Target, a PPC domain-containing protein (possibly a single domain of it): MRYFCAKIRYEMPDKWEMDASHPAEYHAVEAQRGRGFIIRMTTGADVFLALQEFAKDHDIRFAKIHAAFMGGLQPARFLVWAPDTRNRDNWHNEEPMTVHNLSMVLSMSGIIHPRPVKGGGEEPFPAIHFVTGGAWNVPTIGGHLLDGSIVKGVVEVFVTEILGIDVLYPEGAVIDPHAEEFPENWYKTIK

Starting nanobody (VHH, 120 residues): EVQLLESGGGEVQPGGSLRLSCAASGFTFSDYAMSWYRQAPGKQREWVSVISADGKTFYAESVKGRFTISRDNAKNTLYLQMSSLRAEDTAVYYCAKGVYGTGKGSRRYWGQGTLVTVKP

The site centred on the end of a target helix (Glu53 to His58) and the loop after it (Asp59, Ile60, Arg61), flanked by strand residues including Arg35, Pro114 and Gly120 to Pro124. At the start, the binder's CDR2 lay against the helix, its CDR3 reached the loop and Glu122 to Pro124, and its framework Trp47 rested on target Arg35.

Numbering is sequential along each chain and follows no antibody scheme. Every structure and outcome here reflects how a prediction model saw the interface, and none was measured in a lab. Each step was made on the best design so far, called the template, and compared with it.

## Step 1: positions 50 and 99

The edits p.Val50Asn/p.Val99Trp replaced two binder valines. Val50 in CDR2 had only grazed target Asp57 and His58, while Val99 in CDR3 lay against Arg61 and hydrogen-bonded to Asp59 through its backbone. The pair far outperformed the starting design in silico and became the template.

Asn50 hydrogen-bonded to the backbone of target Asp57, and Trp99 kept the backbone bond while covering both Asp59 and Arg61. Elsewhere on the binder, Ser35 and Tyr37 gained hydrogen bonds to target Asp59 as Ala33 lost contact with it, Trp47 reached target His58, and Asp54 no longer sat near the like charges of Glu53 and Asp57. The interface probably settled more snugly, though neither edit could be credited alone.

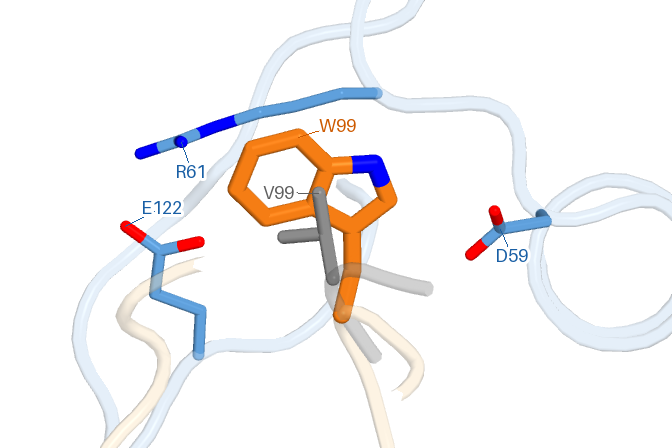
The p.Val99Trp edit beside target Asp59, Arg61 and Glu122, with the old side chain gray, the new one orange and target residues blue. The close-ups each come from a single predicted structure, whose polar contacts are dashed; a bond that most other predictions lack is treated as absent in the text.

## Step 2: position 105

In CDR3, p.Gly105Ser added a side chain where glycine had brushed target Gly121. The variant outperformed the template in silico and was carried forward. Ser105 touched Gly121 just as lightly, but binder Lys104 gained a backbone-to-backbone hydrogen bond with that residue. Serine is less flexible than glycine and may have steadied the loop in a suitable shape.

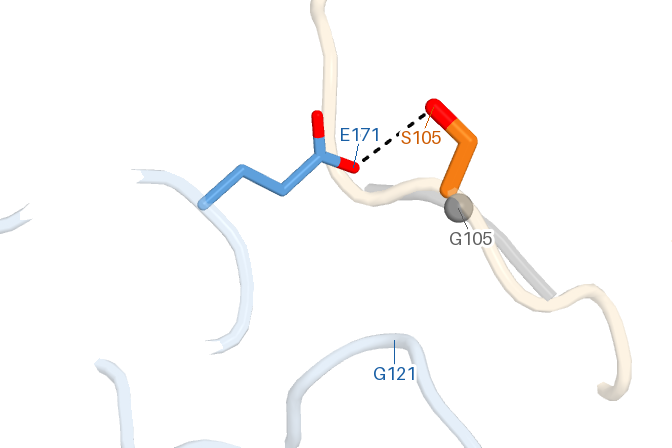
The p.Gly105Ser edit with target Gly121 and Glu171.

## Step 3: position 108

CDR3 Arg108 formed a salt bridge with target Asp59, and p.Arg108Lys exchanged one positive side chain for another. In silico, it underperformed the template by a wide margin. Lys108 still made the bridge, so the contacts did not explain the loss. Arginine's flat guanidinium group may have offered a hydrogen-bonding geometry that lysine's single amine could not match.

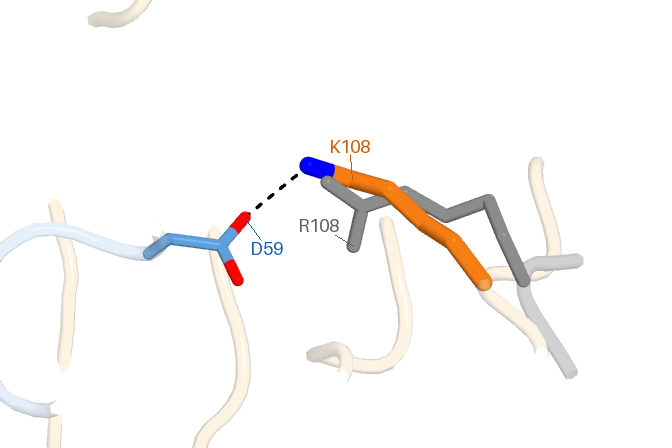
The p.Arg108Lys edit with target Asp59.

## Step 4: positions 35 and 98

Both edits in p.Ser35Ile/p.Gly98Arg lay near target Asp59, which had a hydrogen bond from CDR1 Ser35 and slight contact with CDR3 Gly98. This design heavily underperformed in silico. The model could not place it reliably, leaving its contacts unknown. Two larger side chains may have crowded the aspartate, but their effects could not be separated.

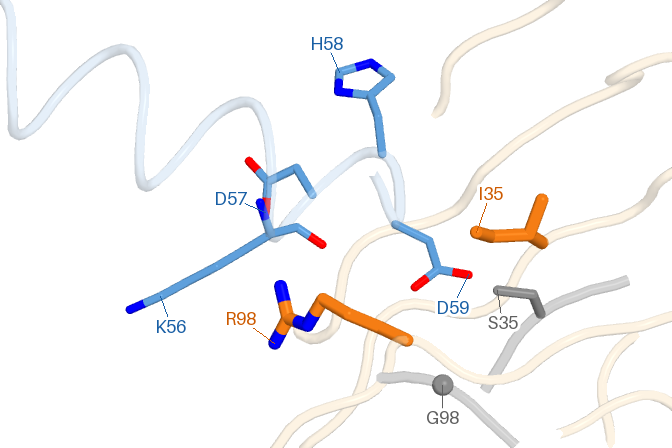
The p.Ser35Ile/p.Gly98Arg edits with target Lys56, Asp57, His58 and Asp59.

## Step 5: position 100

With p.Tyr100Trp, a larger ring replaced the CDR3 tyrosine that lay against target Lys56, Ile60, Glu122, Glu123 and Pro124 and hydrogen-bonded to the Ile60 backbone. Tryptophan outperformed tyrosine in silico and joined the template.

Trp100 kept all those contacts and added target Arg61 and Pro114. The backbone bond from binder Trp99 to Asp59, which came and went between models, was also regained. The indole probably filled the space between the target's loop and strands more completely, while still offering a hydrogen-bond donor.

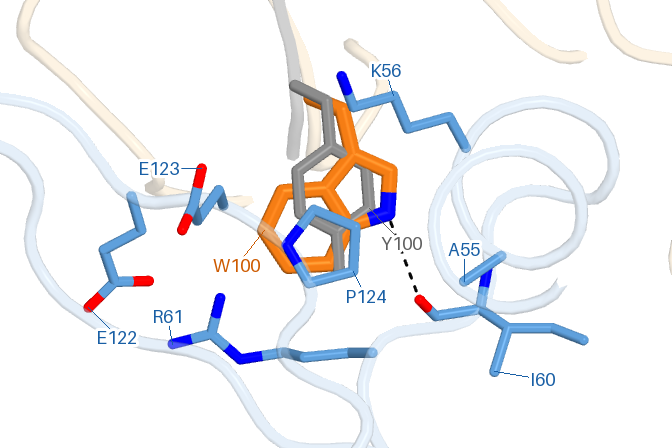
The p.Tyr100Trp edit among target Lys56, Ile60, Arg61 and Glu122 to Pro124.

## Step 6: positions 99 and 104

The pair p.Trp99Ser/p.Lys104Tyr altered two CDR3 residues: Trp99, which covered target Asp59 and Arg61, and Lys104, which rested on Gly120. The result greatly underperformed the template in silico, with no trustworthy placement on the target. Losing the indole's surface was a plausible cause, although either edit could have contributed.

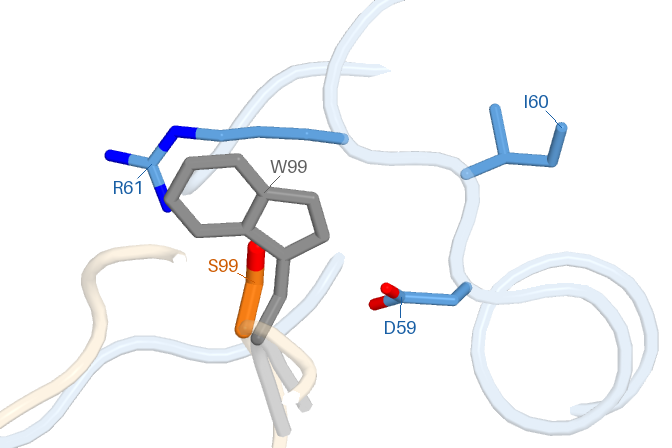
The p.Trp99Ser edit with target Asp59, Ile60 and Arg61.

## Step 7: position 99

The edit p.Trp99Pro replaced the same tryptophan, whose backbone also hydrogen-bonded to target Asp59. Proline underperformed severely in silico. It still touched Arg61 but neither bonded to Asp59 nor lay against it. Proline lacks a backbone NH, restricts loop shape and has far less surface than tryptophan, any of which could have mattered.

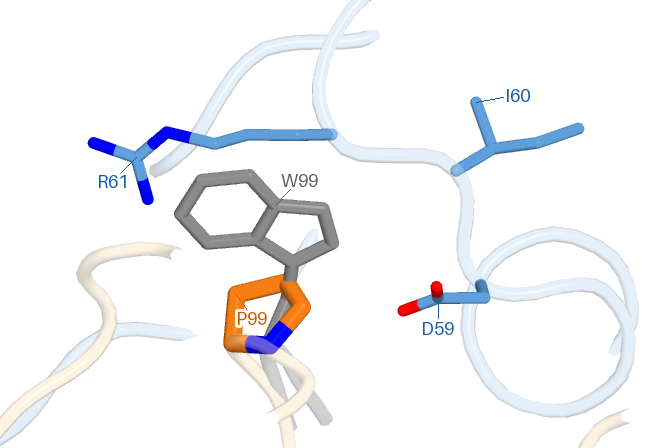
The p.Trp99Pro edit with target Asp59, Ile60 and Arg61.

## Step 8: position 58

In CDR2, p.Phe58Asn put a small amide in place of a ring that leaned on target Asp57. The variant underperformed the template in silico. Asn58 stayed against Asp57 and even hydrogen-bonded to its backbone. That bond apparently did not repay the loss of nonpolar surface, perhaps because an amide must give up bonds to water first.

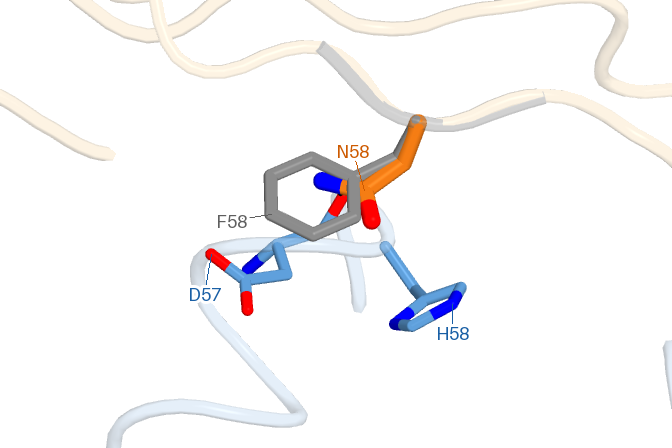
The p.Phe58Asn edit with target Asp57 and His58.

## Step 9: position 50

Binder Asn50 hydrogen-bonded to the backbones of target Lys56 and Asp57 before p.Asn50Thr shortened it. In silico, the threonine design underperformed. Thr50 made neither bond and only skimmed Asp57 and Asp59. Backbone carbonyls are often left exposed where a helix ends, and asparagine probably had the reach to meet them.

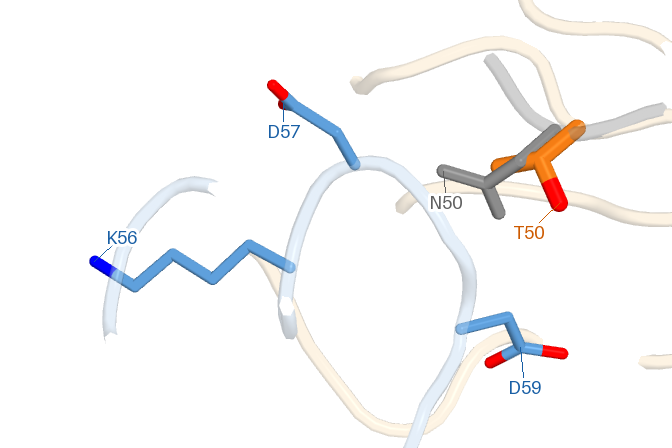
The p.Asn50Thr edit with target Lys56, Asp57 and Asp59.

## Step 10: position 99

Here p.Trp99Ser was made alone, removing the ring that covered target Asp59 and Arg61. It underperformed the template in silico by a large margin. Ser99 hardly reached either residue and lost the backbone bond, although binder Arg108 gained a hydrogen bond to the Asp59 backbone. Together with the proline result, this suggested that the position needed a broad side chain.

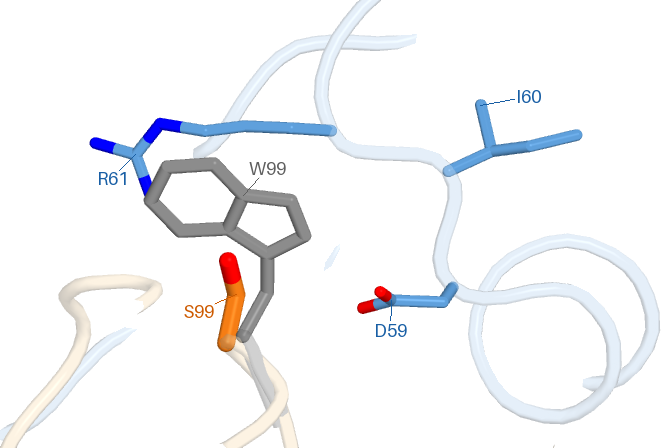
The p.Trp99Ser edit beside target Asp59, Ile60 and Arg61.

## Step 11: position 58

The edit p.Phe58Glu introduced a negative charge where the binder's ring had met target Asp57. Glutamate markedly underperformed phenylalanine in silico. Glu58 formed a salt bridge with target Arg35 and lay against His58, while binder Lys56 gained packing against Asp57. The bridge was probably outweighed by the cost of replacing nonpolar surface with a carboxylate near an already acidic helix.

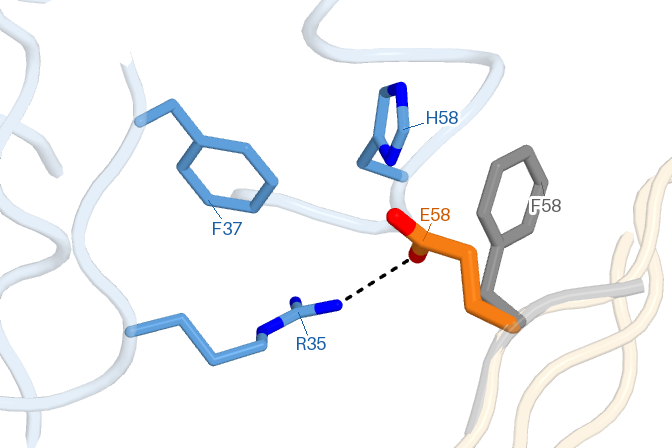
The p.Phe58Glu edit with target Arg35, Phe37 and His58, the old binder overlaid on the new pose.

## Step 12: position 35

With p.Ser35Tyr, the binder hydroxyl that bonded to target Asp59 gave way to one mounted on a large ring. The design underperformed badly in silico, and its position on the target was uncertain. As with isoleucine earlier, the side chain may have been too bulky for the space beside the aspartate.

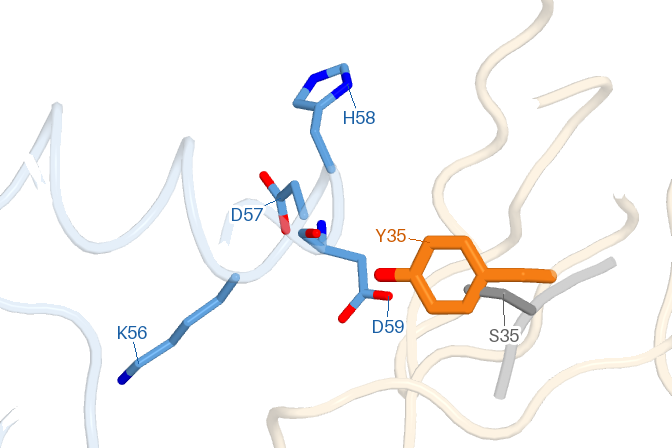
The p.Ser35Tyr edit with target Lys56, Asp57, His58 and Asp59.

## Step 13: position 104

CDR3 Lys104 rested on target Gly120, and p.Lys104Val made it short, branched and neutral. This variant substantially underperformed the template in silico. Val104 lost that contact and only brushed target Glu171. Lysine's reach, its charge near an acidic surface or its backbone preferences may have counted, but the small change in contacts did not account for so large a drop.

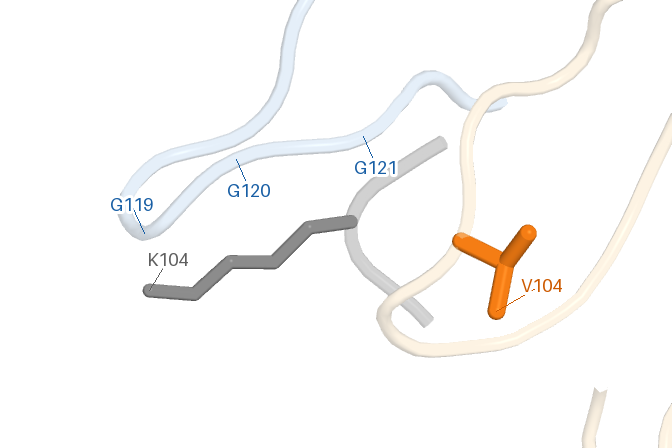
The p.Lys104Val edit with target Gly119, Gly120 and Gly121.

## Step 14: position 50

The edit p.Asn50Tyr placed an aromatic ring where the binder's amide had bonded to the backbones of target Lys56 and Asp57. In silico it underperformed sharply, and no dependable arrangement of the complex emerged. Threonine had seemed too short for those bonds, and tyrosine was probably too large to fit against the helix end.

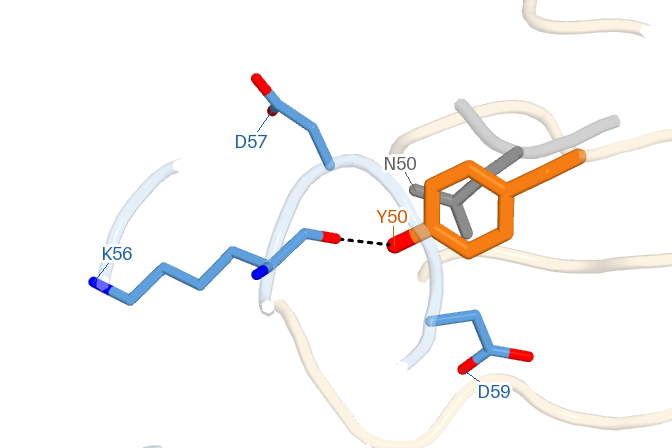
The p.Asn50Tyr edit with target Lys56, Asp57 and Asp59.

## Step 15: position 58

Through p.Phe58Ile, the binder ring lying on target Asp57 became a branched aliphatic group. The design roughly matched the template in silico, and Phe58 was retained. Ile58 lay against target Asp57 and His58, and binder Lys56 also packed against Asp57. Set beside asparagine and glutamate, this suggested that nonpolar character mattered here more than aromaticity.

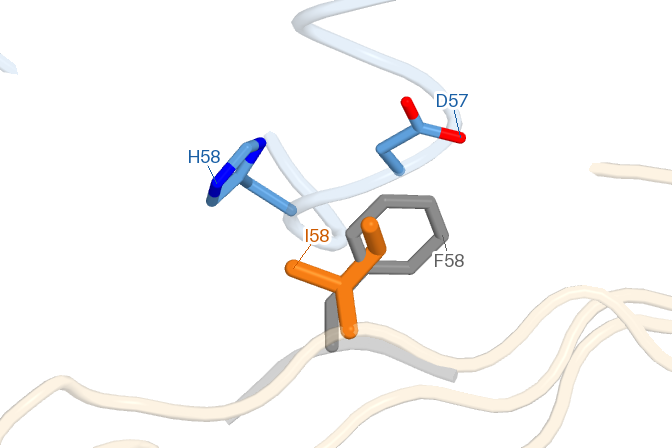
The p.Phe58Ile edit with target Asp57 and His58.

## Step 16: position 108

The edit p.Arg108Asn swapped the arginine paired with target Asp59 for a short, neutral amide. It strongly underperformed the template in silico, and the model gave no firm picture of its contacts. Asparagine cannot form a salt bridge, and since lysine had also fared poorly, the position probably needed arginine's shape as well as its charge.

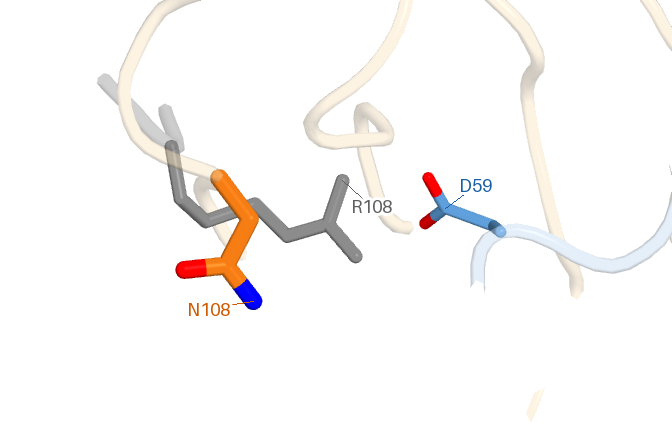
The p.Arg108Asn edit with target Asp59.

## Step 17: position 107

Next door in CDR3, p.Arg107His changed a residue with no consistent target contact. The two designs performed about equally in silico, so the template stayed. His107 likewise found no regular partner, which probably explained the tolerance. Binder Ser106 lost its hydrogen bond to target Glu122 at no evident cost.

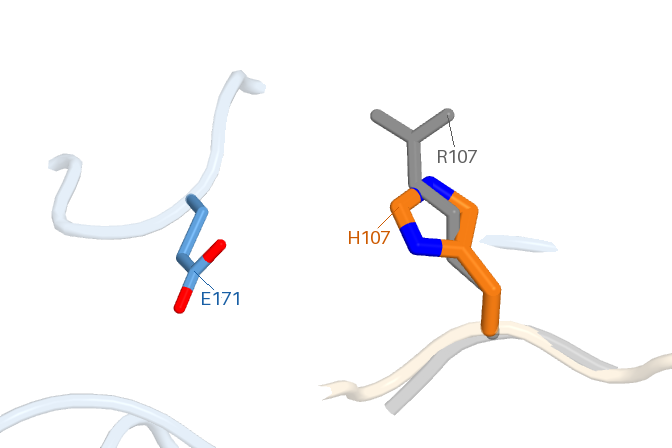
The p.Arg107His edit with target Glu171.

## Step 18: positions 35 and 106

The pair p.Ser35Tyr/p.Ser106Thr replaced two binder serines, the first bonded to target Asp59 and the second both bonded to and lying against Glu122. In silico, the combination greatly underperformed the template and could not be placed with confidence. Tyr35 alone had done much the same, so it was the likely cause, and the effect of Thr106 remained unknown.

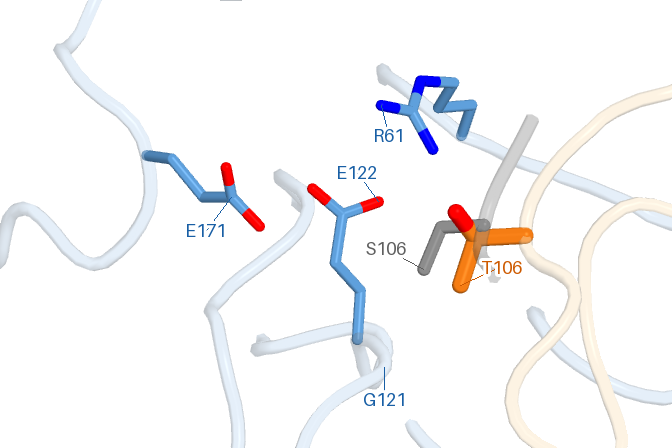
The p.Ser106Thr edit with target Arg61, Gly121, Glu122 and Glu171.

## The best design

The best design overall was the template from step 5. It carried p.Val50Asn/p.Val99Trp/p.Tyr100Trp/p.Gly105Ser, far outperformed the starting nanobody in silico and had a confidently predicted interface.

Its sequence: EVQLLESGGGEVQPGGSLRLSCAASGFTFSDYAMSWYRQAPGKQREWVSNISADGKTFYAESVKGRFTISRDNAKNTLYLQMSSLRAEDTAVYYCAKGWWGTGKSSRRYWGQGTLVTVKP

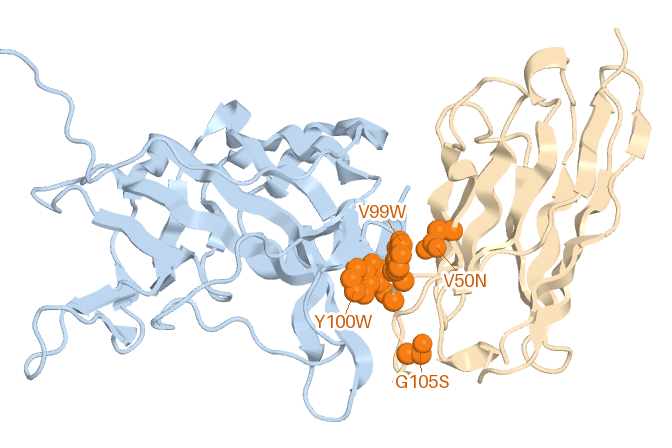
The whole final complex, with the target pale blue, the binder pale orange and side chains that differ from the start as orange spheres.

## What the target wanted

The predictions favored a binder that surrounded target Asp59 with well-fitted polar partners: a small Ser35, framework Tyr37 and specifically arginine at 108. They also favored broad rings in CDR3, with Trp99 over target Asp59 and Arg61, and Trp100 between that loop and the strand from Glu122 to Pro124. Further along CDR3, Lys104 and Ser105 were preferred beside target Gly120 and Gly121.

At the helix, the models favored binder Asn50 for bonding to the target backbone and a nonpolar residue, phenylalanine or isoleucine, at binder position 58. Binder Lys56 bridged to target Glu53 and Asp57, and Trp47 lay on Arg35 and His58, though these two, like Tyr37, were never varied. Binder position 107 tolerated histidine.

On the binder, the predictions disfavored bulk at 35, threonine or tyrosine at 50, polar or acidic groups at 58, small residues at 99, valine at 104, and lysine or asparagine at 108. A new hydrogen bond or salt bridge did not improve predicted binding when it came at the expense of well-placed nonpolar surface.